An antibody Fv on the charged and greasy face of a contactin-5 domain

The site in question posed a mixed chemical problem. Its loops offered proline, leucine, phenylalanine and an exposed tryptophan, which favor nonpolar and aromatic partners, while its strands carried arginines and glutamates close together. A binder had to cover the greasy part without burying a charge unpaired or setting like charges against each other. The target was a fibronectin type-III domain of mouse contactin-5, a neuronal cell-adhesion protein. Every structure and every change in binding described here was computed by a model judging predicted interfaces, and none was measured.

Target, contactin-5 domain: PPGVVIVEEITESTATLSWSPATDNHSPISSYNLQARSPFSLGWQTVKTVPEVITGDMESAMAVDLNPWVEYEFRVVATNPIGTGDPSIPSRMIRTNEA

The binder was an antibody Fv, with a heavy chain (HC) and a light chain (LC), each numbered sequentially from its first residue.

Starting binder, HC and LC: VH: QVQLPESGPRLVKPSETLSLTCSVSGESIDSDNGWWTWIRQHPGKGLEWIGNIYGSGSTNYSPSLKTRLTISIDTSKNQFYLRLNSATAADTAVYYCARIERYYDSDGSLVYTIGVWGQGTTVTVSS VL: DIVMTQSPLSLPVTPGEPASISCRSSQSLVDSDGKSFVDWYLQKPGQSPQLLIYLVSNRASGVPDRFSGSGSGTYFTLKISRVEAEDVGVYYCMQAFQMPPTFGQGTKVEIK

Modelled complex:
Amino acid sequence: PPGVVIVEEITESTATLSWSPATDNHSPISSYNLQARSPFSLGWQTVKTVPEVITGDMESAMAVDLNPWVEYEFRVVATNPIGTGDPSIPSRMIRTNEA
Amino acid sequence: QVQLPESGPRLVKPSETLSLTCSVSGESIDSDNGWWTWIRQHPGKGLEWIGNIYGSGSTNYSPSLKTRLTISIDTSKNQFYLRLNSATAADTAVYYCARIERYYDSDGSLVYTIGVWGQGTTVTVSS
Amino acid sequence: DIVMTQSPLSLPVTPGEPASISCRSSQSLVDSDGKSFVDWYLQKPGQSPQLLIYLVSNRASGVPDRFSGSGSGTYFTLKISRVEAEDVGVYYCMQAFQMPPTFGQGTKVEIK
């Protein structure tokens, strides 16, 4: 799985995140899927990111369209041609800024 | 204390829109703890989550209902609403509105549950 | 979607005796930090559901200590150590691990 997700910056609607690359298990990582958990979603749900597609060589992305003043936890899941790996350890809980 | 009575027509014809109102009392619907949800219970079956709305108007919908579903809020009336287009017999159910509540577990992590439920209102979709 | 399967679907009980209800998920519900997001609800006759247990094993406020929850991974259990008449109703497990949240089919507990 990828390393723990680190929250670098937050605004009222975005969070900039980074992680250590997942082990590729004899197949290069194709992509990452960024997910969040919040009171809004109850469970883990894919969030919209910039860039929209997170390629396997990337170690950072920005979650967008977040709600202001809401608690979020983030995780990433790596996918290669064989399949989808176990999710990262979630980030610490953060709260977006007020709008 | 928070109360969440549901109201709306009990009989809906197929292909028409199912519309329900949840009237919130005891709390402002747009508070920063205002996380509102709709859940339905099918006859002789279990419960199904429909969708959530935050007091600011942001929504999150069940994928199975998303294309027919609108949840909205009117803060001046302290109400939120369910609209489900193109109703079929499969939409016959008891509909609940509810408030999502926050709990802290023993390590201080936040956990979200469906804590306060309305009384439920039965909607039948039939000719 | 994650399927939650309850057993038994009907559970006649004698007051004073223990009862046990299981819930199995179609995939693991354990987060990377070891938490499982499984809740239990009780719907008493003629009432709305009410939260009983959250995060597998934590009792909601006001829930008597005769109710306990346990489990991990794909298998979860709700136990009532001594059933009382007021415990009749339908018990539902629910996962809140992945969207959408999904419920088990329910277990009807009734006095025999």
């Amino acid at each position: 799985p990828p390393g723990v997700v680190i929250v670098e910056e937050i605004t009222e609607s975005t969070a900039t995140l980074s992680w250590s690359p997942a082990t590729d298990n004899h197949s290069p990582i194709s992509s990452y899927n960024l997910q969040a958990r919040s009171p809004f979603s109850l469970g883990w749900q894919t969030v919209k990111t910039v860039p929209e597609v997170i390629t396997g060589d990337m170690e950072s992305a920005m979650a967008v369209d977040l709600n202001p003043w809401v608690e979020y936890e983030f995780r990433v899941v790596a996918t290669n041609p064989i399949g989808t790996g176990d999710p990262s350890i979630p980030s610490r809980m953060i709260r977006t800024n007020e709008a | 204390q928070v109360q969440l009575p549901e109201s709306g027509p009990r009989l809906v014809k197929p292909s028409e829109t199912l519309s329900l109102t949840c009237s919130v009392s005891g709390e402002s619907i747009d508070s920063d703890n205002g996380w509102w949800t709709w859940i339905r219970q099918h006859p002789g079956k279990g419960l199904e989550w429909i969708g959530n709305i935050y007091g600011s108007g942001s929504t999150n919908y069940s994928p199975s209902l998303k294309t027919r579903l609108t949840i909205s809020i009117d803060t001046s009336k302290n109400q939120f609403y369910l609209r489900l287009n193109s109703a079929t017999a499969a939409d016959t159910a008891v509909y609940y509105c509810a408030r999502i509540e926050r709990y802290y577990d023993s390590d201080g992590s936040l956990v979200y549950t469906i804590g306060v439920w309305g009384q439920g209102t039965t909607v039948t979709v039939s000719s | 979607d994650i399927v939650m399967t309850q057993s038994p679907l009907s559970l006649p009980v004698t007051p004073g005796e223990p009862a046990s209800i299981s819930c199995r998920s179609s995939q693991s519900l354990v987060d990377s930090d070891g938490k499982s997001f499984v809740d239990w609800y009780l719907q008493k006759p003629g009432q709305s559901p009410q939260l009983l247990i959250y995060l597998v094993s934590n009792r909601a406020s006001g829930v008597p200590d005769r109710f306990s929850g346990s489990g991990s991974g794909t298998y979860f259990t709700l136990k009532i150590s001594r059933v009382e008449a007021e415990d009749v109703g339908v018990y539902y497990c629910m996962q809140a691990f992945q969207m959408p949240p999904t419920f088990g089919q329910g277990t009807k507990v009734e006095i025999k």

In the starting model, HC Trp35 and the second heavy-chain loop, CDR-H2, covered the target's Phe40 and Val70. HC Arg102 formed a salt bridge with target Glu71, though it also lay near the like-charged Arg95. On the other side, LC Asp31 paired with target Arg75, and LC Phe97 and Met99 lined the loop around target Trp44. This was the first parent, and each step made one or two substitutions in the current parent.

The first step was HC Y112K, in CDR-H3. Tyr112 had rested against the target's Ser38 and Pro39. The Y112K mutant was predicted to bind the target less avidly than the parent, which was kept. The model gave no reliable placement for the new lysine, so its contacts could not be read. A likely reason is that a charged, flexible chain replaced an aromatic ring beside proline.

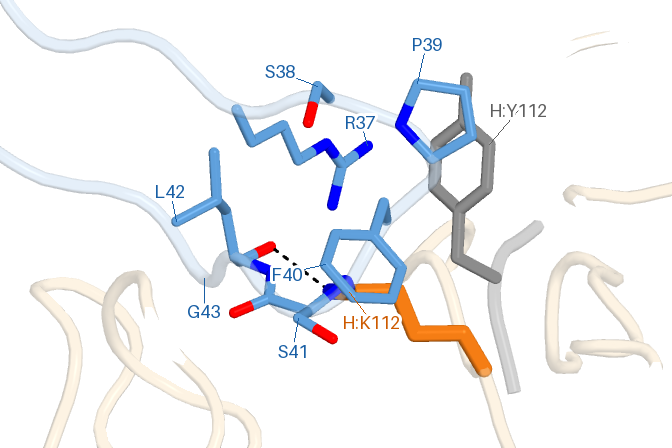
HC Y112K, with target residues Arg37 to Gly43. Each close-up shows one of several predicted models, with close polar atoms joined by dashes; a bond that most other predictions lack is treated as absent in the text.

The second step paired HC L110G, in CDR-H3, with LC P101R, in CDR-L3. Leu110 had touched the target's Glu71 and Met93, and its backbone had hydrogen-bonded to Arg37. Pro101 had only grazed target Leu42. Versus the parent, the double variant was probably the weaker binder, and the parent stayed. Neither new residue was placed with confidence. Glycine has no side chain to replace leucine's nonpolar contacts, which may have contributed, but the two substitutions were never separated.

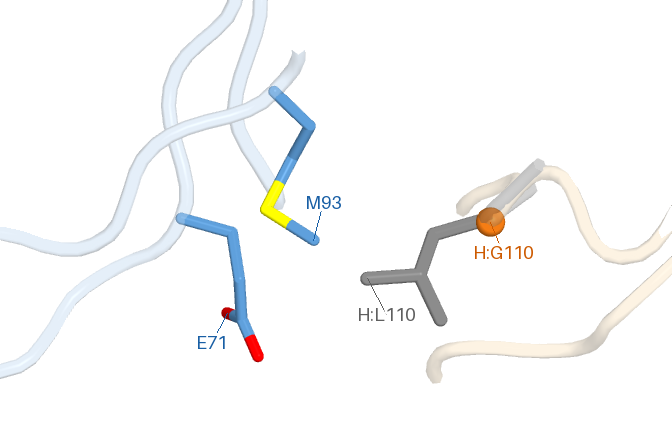
HC L110G laid onto the earlier design's pose, with target Glu71 and Met93.

Next came two neighbors in CDR-L3, LC Q98S and LC M99N. Gln98 had made slight contact with the target's Gly43, Trp44 and Arg75. Met99 had done much more: its side chain lay along Ser41, Leu42, Gly43 and Gln45, and its backbone paired with that of Trp44. The double variant bound the target worse, probably, so the parent was unchanged. The new contacts could not be trusted. Asparagine is shorter and more polar than methionine, a plausible handicap next to leucine, though Q98S may have played a part.

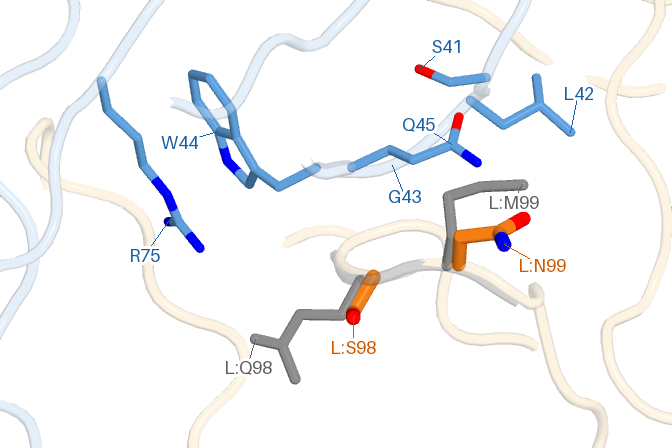
LC Q98S and M99N laid onto the earlier design's pose, with target Ser41 to Gln45 and Arg75.

The fourth step returned to LC Met99, this time as M99Y, together with LC P101I. The old contacts were those just described: a broad nonpolar one from Met99 and a faint one from Pro101 to target Leu42. With both substitutions in place, the binder was expected to take hold of the target less readily, and the parent carried on. Again the model could not settle the new side chains. Tyrosine is bulkier and more rigid than methionine, so it may have fitted this loop poorly, but the pairing leaves that open.

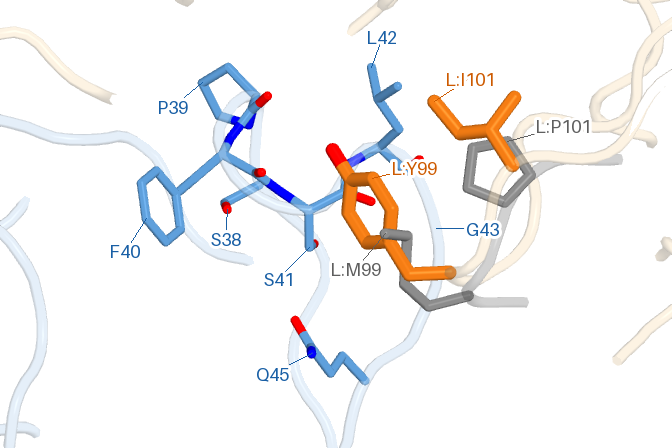
LC M99Y and P101I laid onto the earlier design's pose, with target Ser38 to Gly43 and Gln45.

The fifth step was HC Y54F, in CDR-H2, which removed a single hydroxyl. Tyr54 had leaned on target Val70. Due to Y54F, the predicted interaction was essentially undisturbed, and the parent was retained. Phe54 touched both Phe40 and Val70 of the target, while HC Trp35 gave up its own contact with Val70. The aromatic ring, common to both residues, probably mattered more here than the hydroxyl.

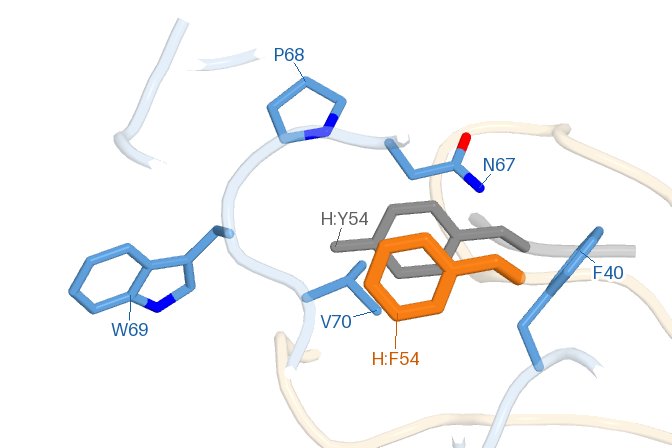
HC Y54F, with target Phe40, Asn67, Pro68, Trp69 and Val70.

Then came HC I100L, in CDR-H3, a swap between two nonpolar residues of the same size. Ile100 had sat against target Leu42. The I100L mutant was predicted to bind less avidly than the parent, which therefore remained. Leu100 had no dependable placement, and the contacts do not explain the loss. The two side chains differ only in where they branch, so shape is a possible cause and no more than that.

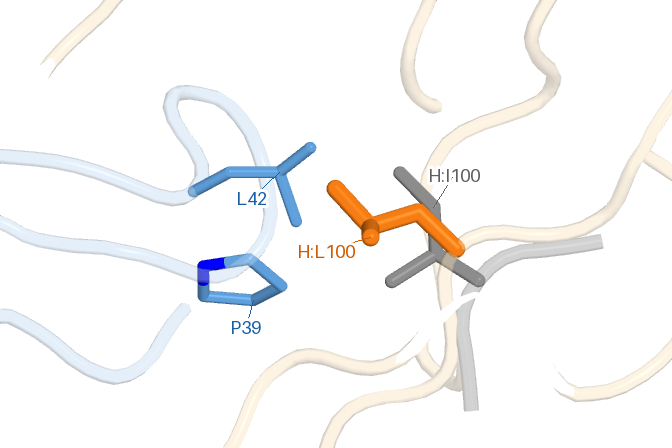
HC I100L laid onto the earlier design's pose, with target Pro39 and Leu42.

The seventh step was HC T59V, in CDR-H2. Thr59 had made only a marginal contact with target Phe40. Versus the parent, the T59V variant was probably an equally good binder, and the parent was kept. Val59 made no lasting contact with the target. That fits a position at the margin of the interface, where little was available to gain or lose.

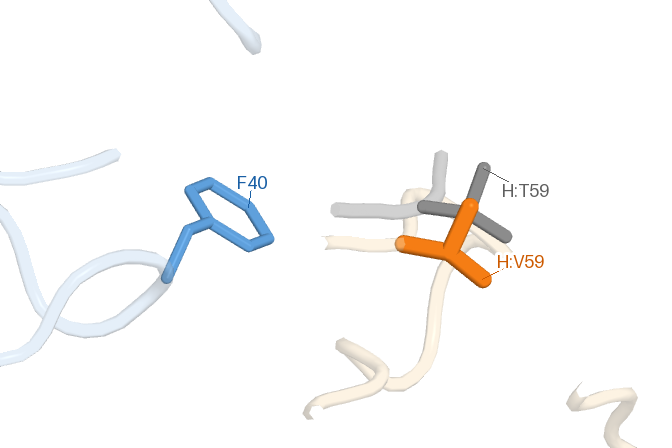
HC T59V, with target Phe40.

The next step was LC A96Q, in CDR-L3. Ala96 had lightly touched the target's Leu42 and Gly43. The A96Q variant bound the target better, probably, and it became the new parent. Gln96 now lay against Leu42, and its backbone hydrogen-bonded to target Arg37. Elsewhere, HC Tyr112 gained a hydrogen bond to target Glu71, while LC Met99 lost its contact with Gly43. The longer side chain, with more surface to offer Leu42, was a likely part of the gain.

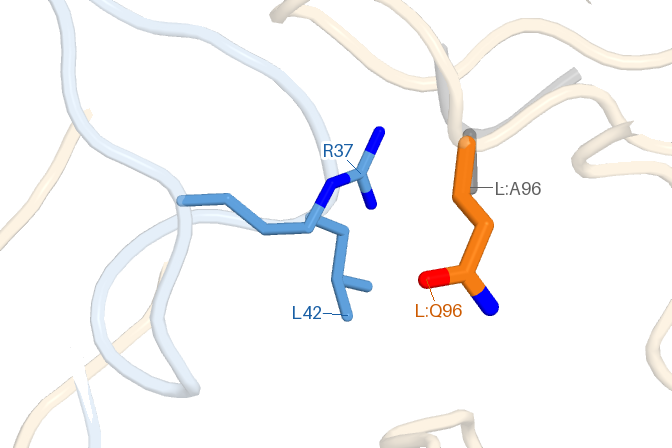
LC A96Q, with target Arg37 and Leu42.

On that parent, HC I100L was tried again, now with HC R102Y, also in CDR-H3. Ile100 had touched target Leu42, and Arg102 had held its salt bridge to Glu71 with Arg95 close by. Carrying both substitutions, the binder was predicted to engage the target less readily, and the parent stood. The whole pose shifted. Leu100 lost steady contact, while Tyr102 reached Pro39 and Met93 and hydrogen-bonded to Glu71. Exchanging a salt bridge for a neutral hydrogen bond may have cost something, but I100L had already done poorly alone, so the blame cannot be divided.

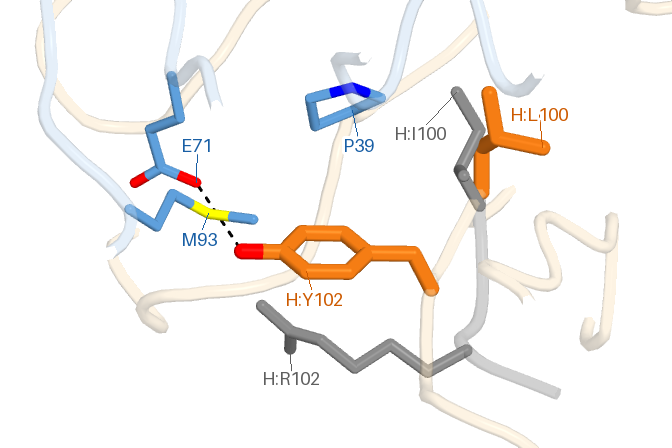
HC I100L and R102Y, the old binder laid onto the new pose, with target Pro39, Glu71 and Met93.

The tenth step combined HC Y112F with LC Q98L. Tyr112 had touched the target's Ser38 and Pro39 and hydrogen-bonded to Glu71. Gln98 had only brushed Leu42, Gly43 and Trp44. Due to the pair, the predicted interaction was reinforced, and the double variant became the parent. Phe112 rested on Pro39 and Glu71 without the hydrogen bond, and Leu98 still made only slight contacts, now including Arg75. A less polar surface beside proline and leucine may have helped, but neither substitution can claim the credit.

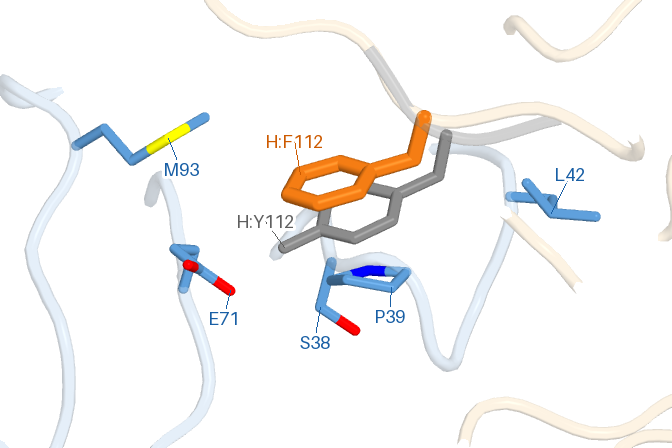
HC Y112F, with target Ser38, Pro39, Leu42, Glu71 and Met93.

HC Phe112 was then changed to glutamate, F112E. The phenylalanine had been touching the target's Pro39 and Glu71. The F112E mutant was predicted to bind far less avidly than the parent, which was kept. Glu112 had no trustworthy placement. An added negative charge where the ring had met Glu71 would be expected to repel it.

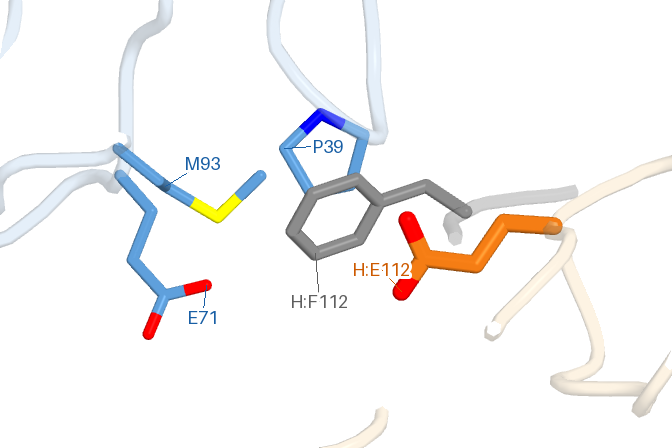
HC F112E, with target Pro39, Glu71 and Met93.

The next step changed two aromatic residues, one in each chain's first CDR: HC W35L and LC F37I. Trp35 had covered the target's Pro39, Phe40 and Val70, and Phe37 had lain against Arg37. Versus the parent, the double variant was probably a far weaker binder, so the parent held. Neither replacement was confidently placed. Both substitutions gave up a broad aromatic ring for a smaller aliphatic chain, which likely reduced the contact, though the share owed to each is unknown.

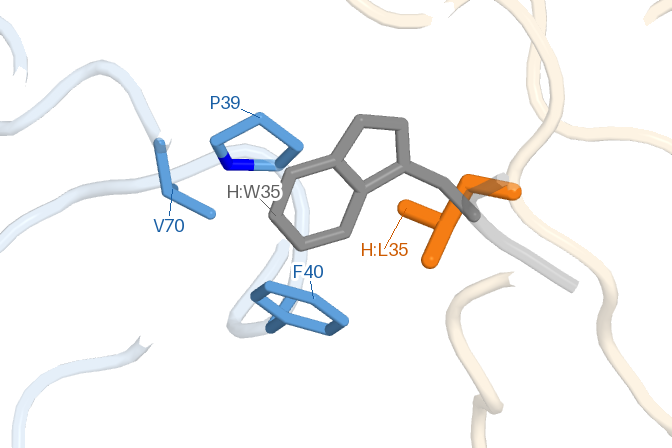
HC W35L, with target Pro39, Phe40 and Val70.

HC Tyr54 came up once more, as Y54Q. In this parent it touched the target's Asn67 and Val70 and hydrogen-bonded to the backbone of Pro68. The Y54Q variant bound the target worse, probably, and the parent was unchanged. Gln54 kept only the contact with Asn67. Since phenylalanine had been tolerated here earlier, loss of the aromatic ring is the likeliest reason.

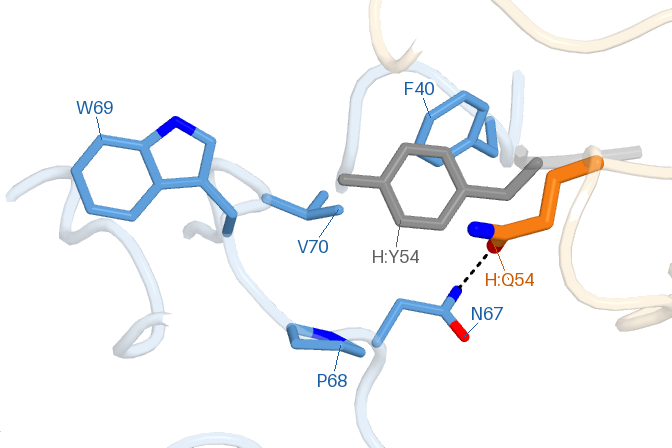
HC Y54Q, with target Phe40, Asn67, Pro68, Trp69 and Val70.

Next was LC K35R, in CDR-L1, which exchanged one positive charge for another. Lys35 had made no steady contact with the target. With K35R, the binder was predicted to hold the target more readily, and this variant became the parent. Arg35 formed a salt bridge with target Glu73. HC Tyr54 also gained Phe40, LC Asp33 gained Pro90, and HC Trp35 lost Val70. The new charge pair is the simplest explanation, with arginine's larger charged group perhaps better able to reach.

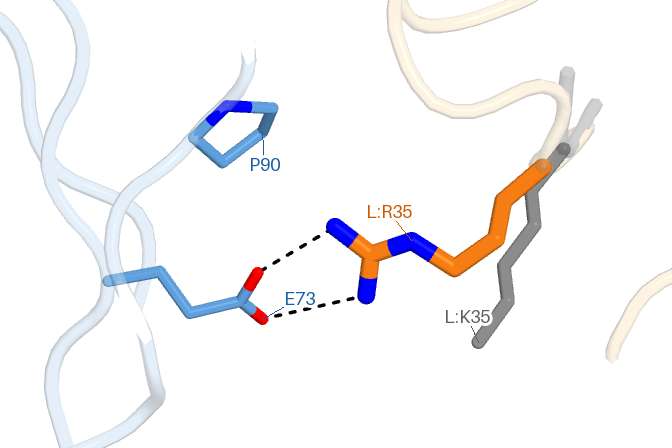
LC K35R, with target Glu73 and Pro90.

The last step put back two earlier residues together, HC F112Y and LC Q96A. Phe112 had touched the target's Pro39, Glu71 and Met93. Gln96 had contacted Leu42 and hydrogen-bonded to Arg37 through both side chain and backbone. Due to the two reversions, the predicted interaction was undermined, and the parent remained. Tyr112 moved to Ser38 and Pro39, and Ala96 kept only its backbone bond to Arg37. HC Trp35 regained Val70, but HC Ile114 lost Leu42. The smaller alanine gave up side-chain contacts, a probable part of the loss, though the two changes were not tested apart.

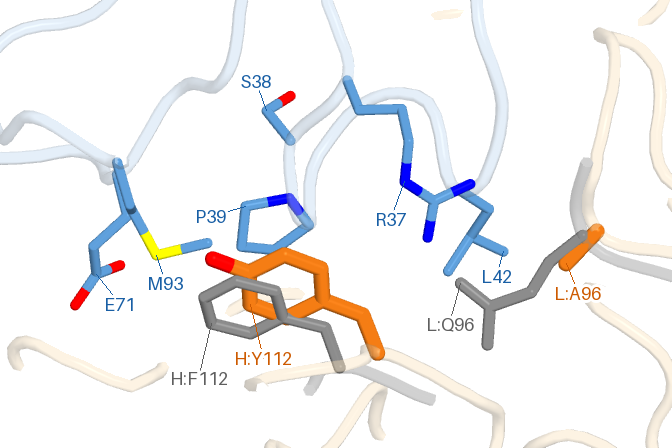
HC F112Y and LC Q96A, with target Arg37, Ser38, Pro39, Leu42, Glu71 and Met93.

The best design was therefore the K35R parent, carrying LC A96Q, LC Q98L, LC K35R and HC Y112F. It was predicted to bind far better than the starting binder, with moderate confidence in its modelled interface.

Final binder, HC and LC: VH: QVQLPESGPRLVKPSETLSLTCSVSGESIDSDNGWWTWIRQHPGKGLEWIGNIYGSGSTNYSPSLKTRLTISIDTSKNQFYLRLNSATAADTAVYYCARIERYYDSDGSLVFTIGVWGQGTTVTVSS VL: DIVMTQSPLSLPVTPGEPASISCRSSQSLVDSDGRSFVDWYLQKPGQSPQLLIYLVSNRASGVPDRFSGSGSGTYFTLKISRVEAEDVGVYYCMQQFLMPPTFGQGTKVEIK

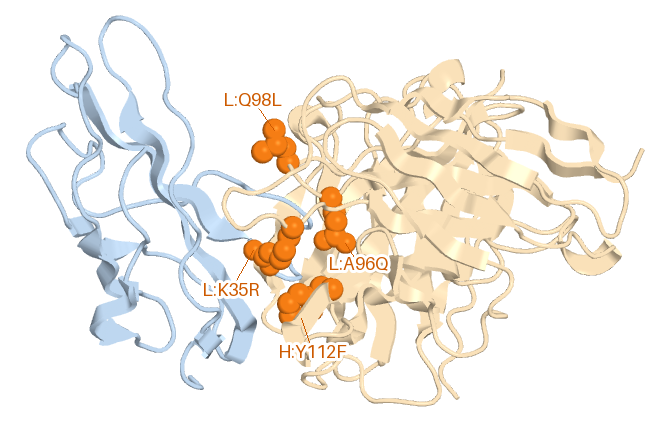
The whole final complex, target in pale blue and binder in pale orange, with side chains that differ from the start as orange spheres.

What the predictions favor at this site is a nonpolar, aromatic core edged with matched charges. HC position 54 wanted an aromatic ring, tyrosine or phenylalanine, against the target's Val70 region. HC 112 also favored an aromatic residue by Pro39, and both charged replacements lost; phenylalanine's edge over tyrosine was seen only in paired changes. HC Trp35 and LC Phe37 are best left aromatic, although they were tested only together. HC 100 preferred isoleucine to leucine, for reasons the contacts do not show. LC 99 seemed to favor methionine over asparagine or tyrosine, with the caveat that neighbors changed too. At LC 96, glutamine served better than alanine, reaching Leu42 and Arg37. For charge, the model favored an arginine at LC 35 facing Glu73, and keeping HC Arg102 opposite Glu71 looks prudent. The main things to avoid are a negative charge near Glu71, small or polar residues where a ring covers the greasy loops, and effort spent on marginal positions such as HC 59.